Substitutions in a nanobody directed against a YtkA-like domain

The target was a YtkA-like domain-containing protein from Gemmatimonadota: MSIRARGVLLACASGLVVMGADCGPPRRPEIRQGSKSYLFNITSDPIPPHAREPVIYTVTVRDRESGQPIETGEGRIFANTLEGARTYDGFTKAPAVGTYTAKLHFVAAGQWAIGIQFHSDSTKPLEKTEWMQDVLQERPGTP

The starting nanobody, numbered sequentially along its chain like the target, was: QVQLQESGGGLVQAGGSLRLSCAASGNTFDIFLMGWYRQAPGKEREFVAAILGSGITNYADSVKGRFTISRDNAKNTVYLQMNSLKPEDTAVYYCASGGPRYWGQGTQVTVSS

In silico complex, binder last:
Amino acid sequence: MSIRARGVLLACASGLVVMGADCGPPRRPEIRQGSKSYLFNITSDPIPPHAREPVIYTVTVRDRESGQPIETGEGRIFANTLEGARTYDGFTKAPAVGTYTAKLHFVAAGQWAIGIQFHSDSTKPLEKTEWMQDVLQERPGTP
Amino acid sequence: QVQLQESGGGLVQAGGSLRLSCAASGNTFDIFLMGWYRQAPGKEREFVAAILGSGITNYADSVKGRFTISRDNAKNTVYLQMNSLKPEDTAVYYCASGGPRYWGQGTQVTVSS
């Protein structure tokens, strides 16, 4: 018979999989991506994303060579499925250093490719990074 | 504007192999997801496999271990190596990308017992 310890908390202690838990450190899950010139740290709310509700992405960008945060960048996040469903949003600079936000709306559950296009200023070429994301079914009561 | 052209289908005996190709042309800057669907007569279209430009792959359970998707980014071409083919794999195979909705005409794969 199992004895449940609860209130302890910590899901966080048992590994990173416990997603969107509200634990403090360690802060996970976080996606780390890179391009030729940039390093990206990406989080979302909720984690994992659900269809047909807003998903807020927070992206922190640093220069790969110097490690310095980039405050002047332009970019967007976008996502699509093989069937052609798409969602995208341009970055808005957030108050935190080197940090940008965007909001996506996934119209369907399933496997999505998500990508970021970014450059530190308009004189530089856009660079891409990408990953695969499972998007869960719509939750009851979502808009 | 991306155009997709499938090739490589044909008739093969069960247990055999085929390799499908899909060449993408046009403005391919935004293409980072390519893959395959298939549709058998009287059935709904089903996902087969997908690959990102980075090489990360995903497969339907029904083909894992038998099919391998790969990609040549210099040629903007995706390949589906199909081994250990079964009669149940008989279908029209369509290449797809995450861009504007379009399907190629498809390529027929027929696996005879």

None of these binders was made or assayed, and all structures and binding effects are computed predictions.

The first mutant carried Ile31Asp+Gly53Tyr, with the starting nanobody as the reference. Ile31, in CDR1, grazed target Lys128, and Gly53, in CDR2, formed a backbone hydrogen bond to target Glu130. The model indicated that the pair weakened the interface. No reliable pose emerged, and the two effects could not be separated.

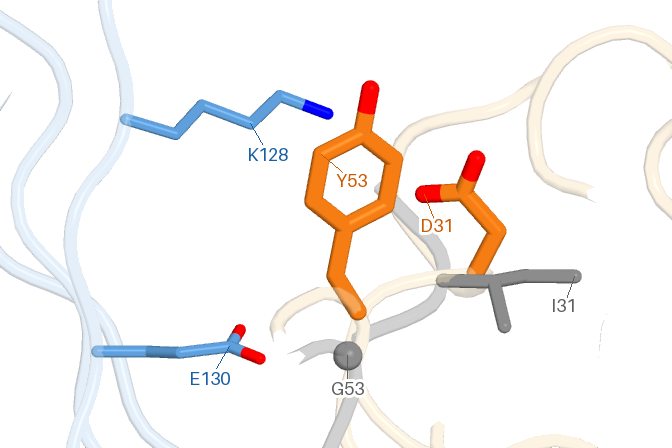
Ile31Asp+Gly53Tyr near target Lys128 and Glu130, with old side chains in gray, new ones in orange and target residues in blue. Each close-up shows one of several predicted models, with close polar atoms joined by dashes; only those that persist from model to model count as bonds in the text.

Ala50Phe altered a CDR2 residue that lightly touched target Leu82. Predicted binding fell relative to the reference. The mutant could not be placed with confidence, perhaps because an aromatic ring needed more room than was available beside Leu82.

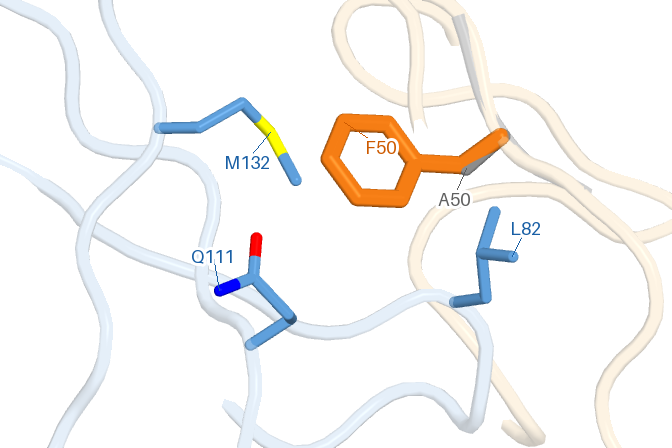
Ala50Phe, overlaid on the reference pose, with target Leu82, Gln111 and Met132.

Phe29Gly+Gly99Ala followed. Phe29, in CDR1, rested against target Gln117 and hydrogen-bonded through its backbone to target Lys128, while Gly99, in CDR3, brushed target Gly84. According to the model, the pair probably impaired recognition. Its pose was uncertain, and either the lost ring or reduced flexibility in CDR3 could have been responsible.

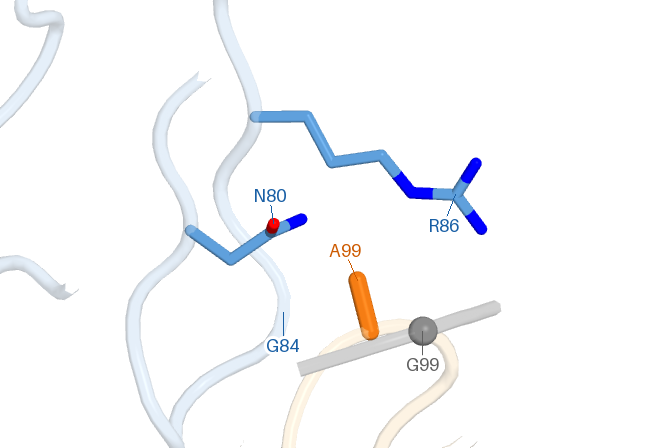
Gly99Ala with target Asn80, Gly84 and Arg86.

In Gly35Arg+Asn58Tyr, the original CDR1 glycine made marginal contact with target Leu82, and the CDR2 asparagine lay against target Gln111. The modelled interface was weaker, with no dependable binding mode. A long, charged arginine may have been ill suited to the surroundings of Leu82, although the tyrosine could also have contributed.

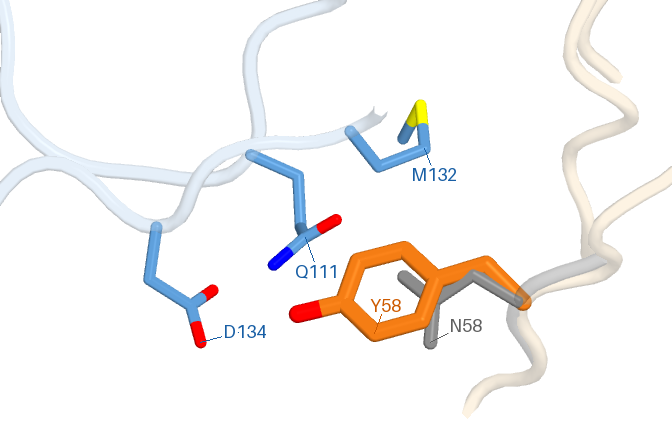
Asn58Tyr, overlaid on the reference pose, with target Gln111, Met132 and Asp134.

Leu52Met+Arg101Asp combined a CDR2 residue that packed against target Ala113, Glu130, Trp131 and Met132 with a CDR3 residue that had no persistent target contact. Predicted binding rose, and this mutant became the reference. Met52 kept the same four partners, and Asp101 likewise made no steady contact. Binder CDR1, however, gained backbone hydrogen bonds from Asp30 to target Lys128 and from Ile31 and Leu33 to target Asn80. Meanwhile, Phe29 lost its packing with target Gln117, and Phe32 with target Phe78 and Glu130. The flexible methionine or the charge reversal may have let the nanobody settle differently, but neither could be credited alone.

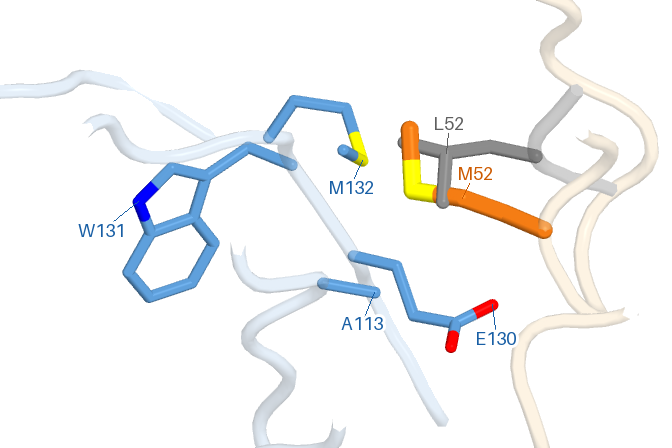
Leu52Met with target Ala113, Glu130, Trp131 and Met132.

Ile31Asp+Met52Leu was built on this new reference, in which Ile31 packed against target Phe78 as well as bonding to Asn80, and Met52 covered its four-residue patch. The model suggested that recognition was severely impaired. No credible pose remained, so the cost of restoring leucine could not be distinguished from that of introducing aspartate.

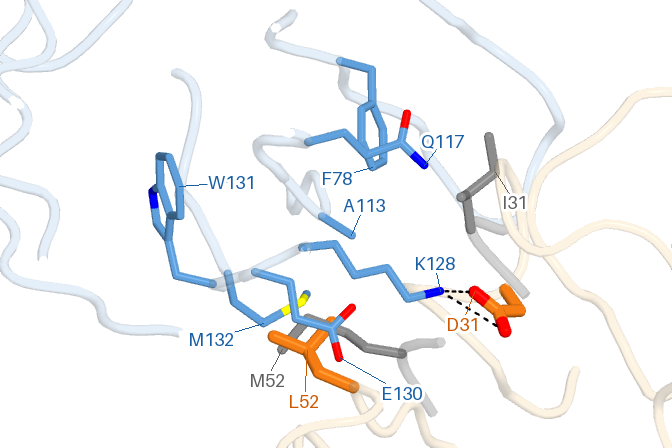
Ile31Asp+Met52Leu with target Phe78, Ala113, Gln117, Lys128, Glu130, Trp131 and Met132.

Met52Leu+Gly53Tyr changed adjacent CDR2 residues that both contacted target Glu130, through packing and a backbone hydrogen bond respectively. In the model, the interface was greatly weakened. The pose was unresolved, and either substitution might have disturbed the fit of the loop against this target strand.

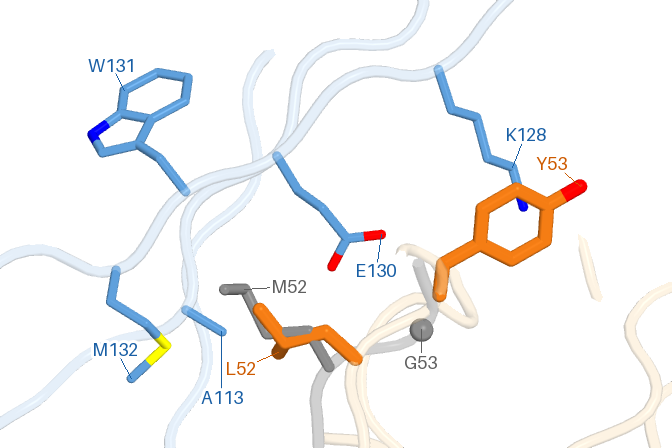
Met52Leu+Gly53Tyr with target Ala113, Lys128, Glu130, Trp131 and Met132.

Gly53Tyr was then examined alone, at the residue whose backbone bonded to target Glu130. Predicted binding dropped sharply, and no trustworthy pose was found. Tyrosine was therefore sufficient for a large loss even with Met52 retained. The loop may have required a backbone conformation accessible to glycine, or simply had no space for a side chain.

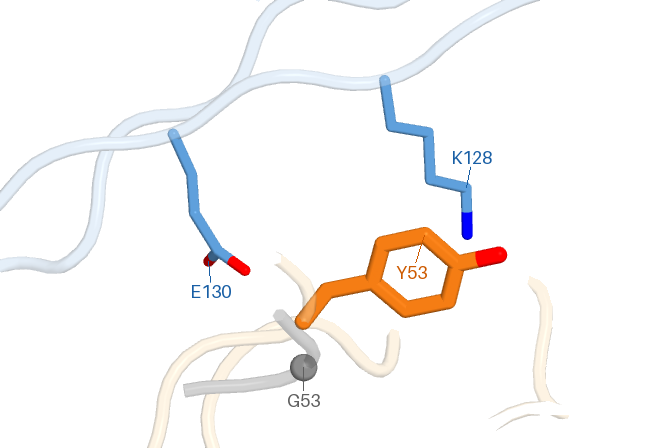
Gly53Tyr with target Lys128 and Glu130.

Ile31Asp was also taken singly, replacing the side chain that lay against target Phe78 at a position whose backbone bonded to target Asn80. By the model's account, recognition suffered greatly. The complex was poorly defined, plausibly because a carboxylate, which is costly to remove from water, could not replace hydrophobic packing against an aromatic ring.

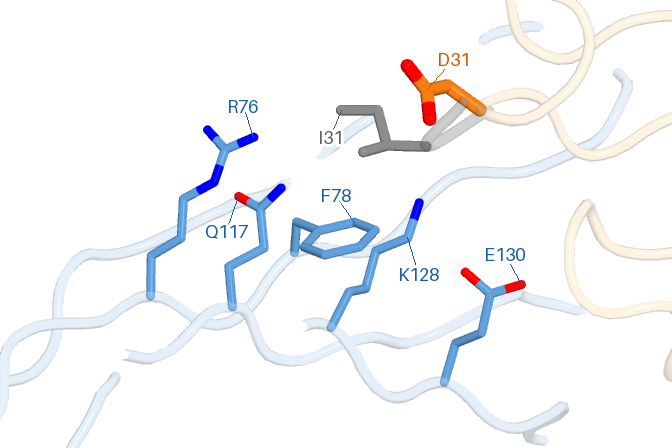
Ile31Asp with target Arg76, Phe78, Gln117, Lys128 and Glu130.

Gly53Asp+Gly99Ala replaced two glycines that formed backbone hydrogen bonds in the reference, to target Glu130 and Arg86 respectively. The computed interface was much weaker, and the nanobody had no settled position. Both substitutions restricted backbone freedom, and Asp53 may additionally have been repelled by Glu130, but their shares of the loss were unknown.

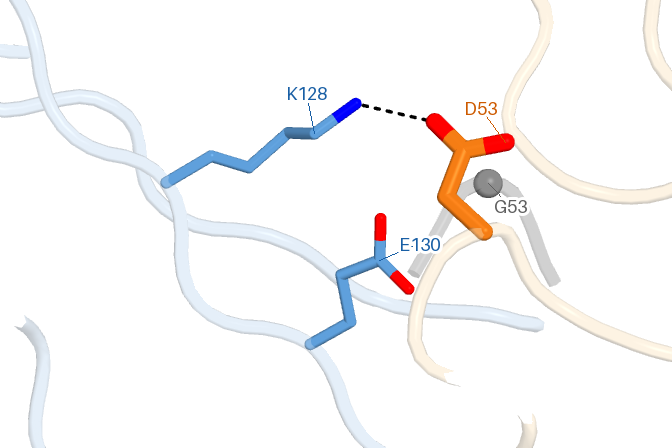
Gly53Asp with target Lys128 and Glu130.

Ile31Trp+Gly53Pro again addressed the residues contacting target Phe78 and Asn80 on one side and Glu130 on the other. Binding was predicted to fall steeply. No convincing arrangement was obtained. Tryptophan, although hydrophobic, may have been too large, while proline constrains the backbone and lacks an amide hydrogen to donate.

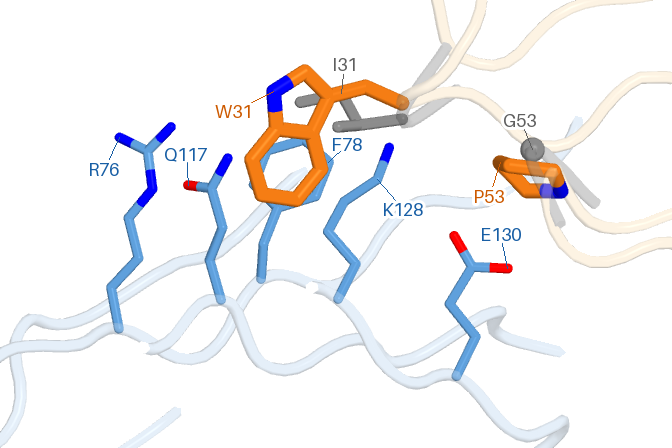
Ile31Trp+Gly53Pro with target Arg76, Phe78, Gln117, Lys128 and Glu130.

In Leu33Ser+Gly35Ser, the original leucine packed against target Thr81, Leu82 and Ala113 and bonded through its backbone to Asn80, whereas the glycine only skimmed Leu82. The model pointed to a large loss of recognition and offered no firm pose. Serine at position 33 would have removed much of the nonpolar surface facing this patch, although Ser35 might also have interfered.

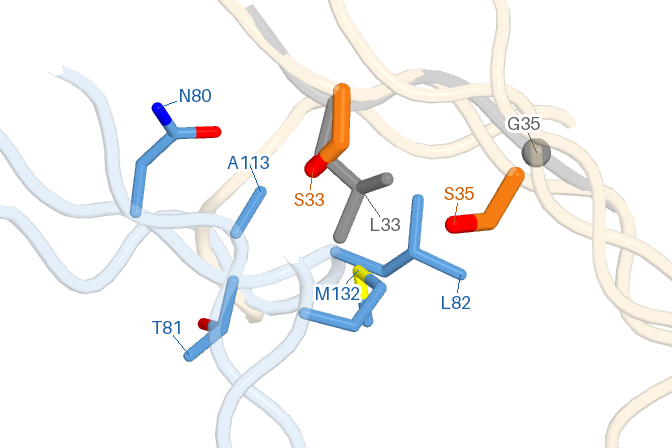
Leu33Ser+Gly35Ser, overlaid on the reference pose, with target Asn80, Thr81, Leu82, Ala113 and Met132.

Ile31Lys+Met52Trp exchanged the side chain beside target Phe78 and the one spanning target Ala113, Glu130, Trp131 and Met132. The pair was predicted to weaken the interface substantially. Its placement was unreliable, and both the charge at position 31 and the rigid bulk at position 52 were plausible causes.

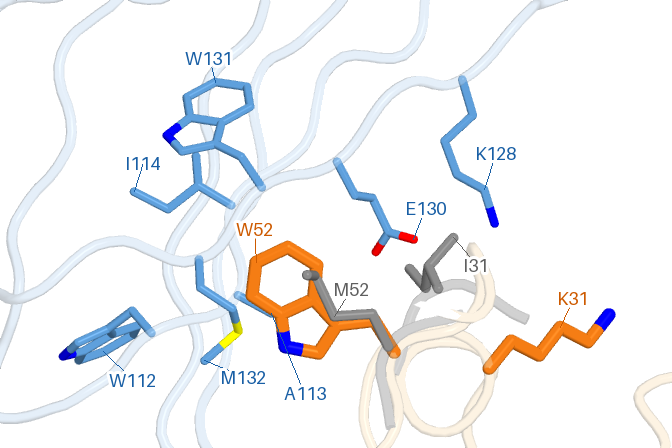
Ile31Lys+Met52Trp, overlaid on the reference pose, with target Trp112, Ala113, Ile114, Lys128, Glu130, Trp131 and Met132.

Leu33Ile substituted an isomer for the CDR1 leucine that contacted target Asn80, Thr81, Leu82 and Ala113. Predicted binding rose markedly, and the mutant was adopted as the reference. Ile33 preserved these contacts and added packing against Asn80. Binder Phe32 also came to rest against target Asn80 and Arg86, and binder Ser54 against target Glu130. Isoleucine branches at the beta carbon and favors an extended backbone, which may have seated CDR1 more closely along the target strand while keeping the contact hydrophobic.

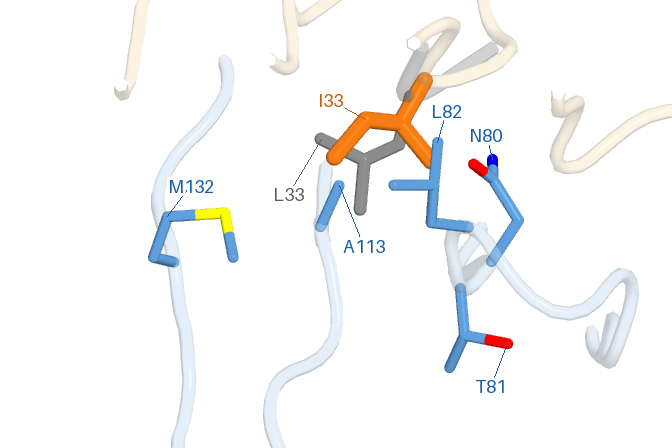
Leu33Ile with target Asn80, Thr81, Leu82, Ala113 and Met132.

Asn58Arg changed a CDR2 residue that, in this reference, had no lasting contact with the target. The model indicated that recognition was probably impaired. Arg58 nevertheless formed a hydrogen bond to target Gln111, so the contacts did not explain the decline.

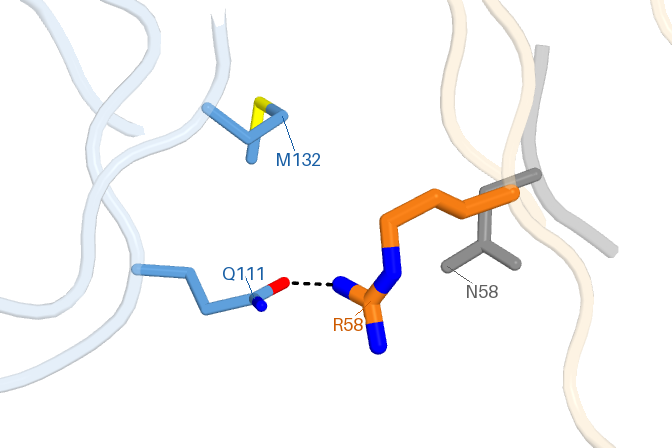
Asn58Arg with target Gln111 and Met132.

Ile31Asp+Gly53Tyr was revisited in the Ile33 background, where Ile31 still engaged target Phe78 and Asn80, and Gly53 still bonded to target Glu130. The modelled interface was far weaker than that of the reference. No stable pose could be assigned, consistent with the earlier cost of each substitution alone and suggesting that Ile33 could not compensate for the pair.

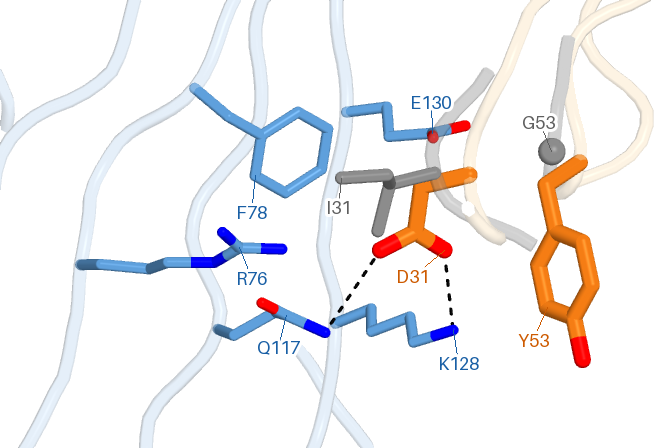
Ile31Asp+Gly53Tyr with target Arg76, Phe78, Gln117, Lys128 and Glu130.

The best design overall carried Leu33Ile+Leu52Met+Arg101Asp. It was predicted to bind far better than the starting nanobody, although its interface was modelled with only moderate confidence. Its sequence was: QVQLQESGGGLVQAGGSLRLSCAASGNTFDIFIMGWYRQAPGKEREFVAAIMGSGITNYADSVKGRFTISRDNAKNTVYLQMNSLKPEDTAVYYCASGGPDYWGQGTQVTVSS

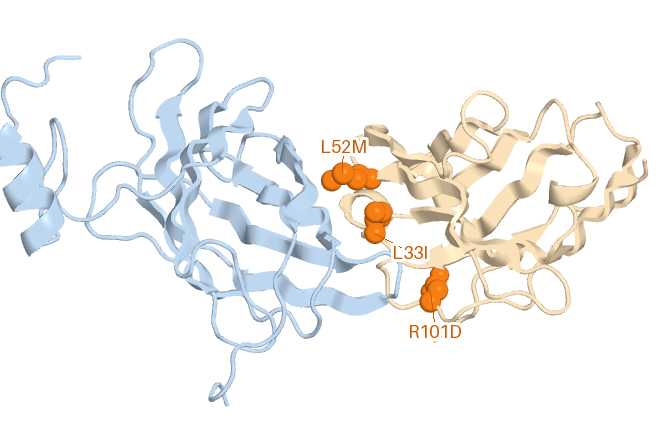
The final complex, with the target in pale blue, the nanobody in pale orange and side chains differing from the start as orange spheres.

Taken together, the predictions favored a binder that combined backbone hydrogen bonds to the target's strands with moderately sized hydrophobic side chains. In CDR1, isoleucine suited position 31, against target Phe78, and position 33, against target Asn80, Thr81, Leu82 and Ala113, and both backbones bonded to Asn80. Binder Phe32 packed against target Asn80 and Arg86, and the backbone of binder Asp30 bonded to target Lys128. Target Leu82 was also surrounded by binder Tyr37, Phe47, Ala50 and Ala96, with Tyr37 hydrogen-bonding to target Glu83. In CDR2, Met52 covered target Ala113, Glu130, Trp131 and Met132, though its benefit was never separated from that of Asp101, while Gly53 and Ser54 bonded to Glu130. In CDR3, the backbones of Gly98 and Gly99 bonded to target Arg86.

The single substitutions argued against aspartate at binder position 31, aromatic bulk at 50 and 53, and arginine at 58 despite its added hydrogen bond. Less directly, the paired substitutions disfavored lysine or tryptophan at 31, serine at 33, tryptophan at 52 and replacement of the glycines at 35, 53 and 99. The predictions thus favored retaining these glycines and refining the shape of existing hydrophobic contacts over adding bulk or charge to the binding face.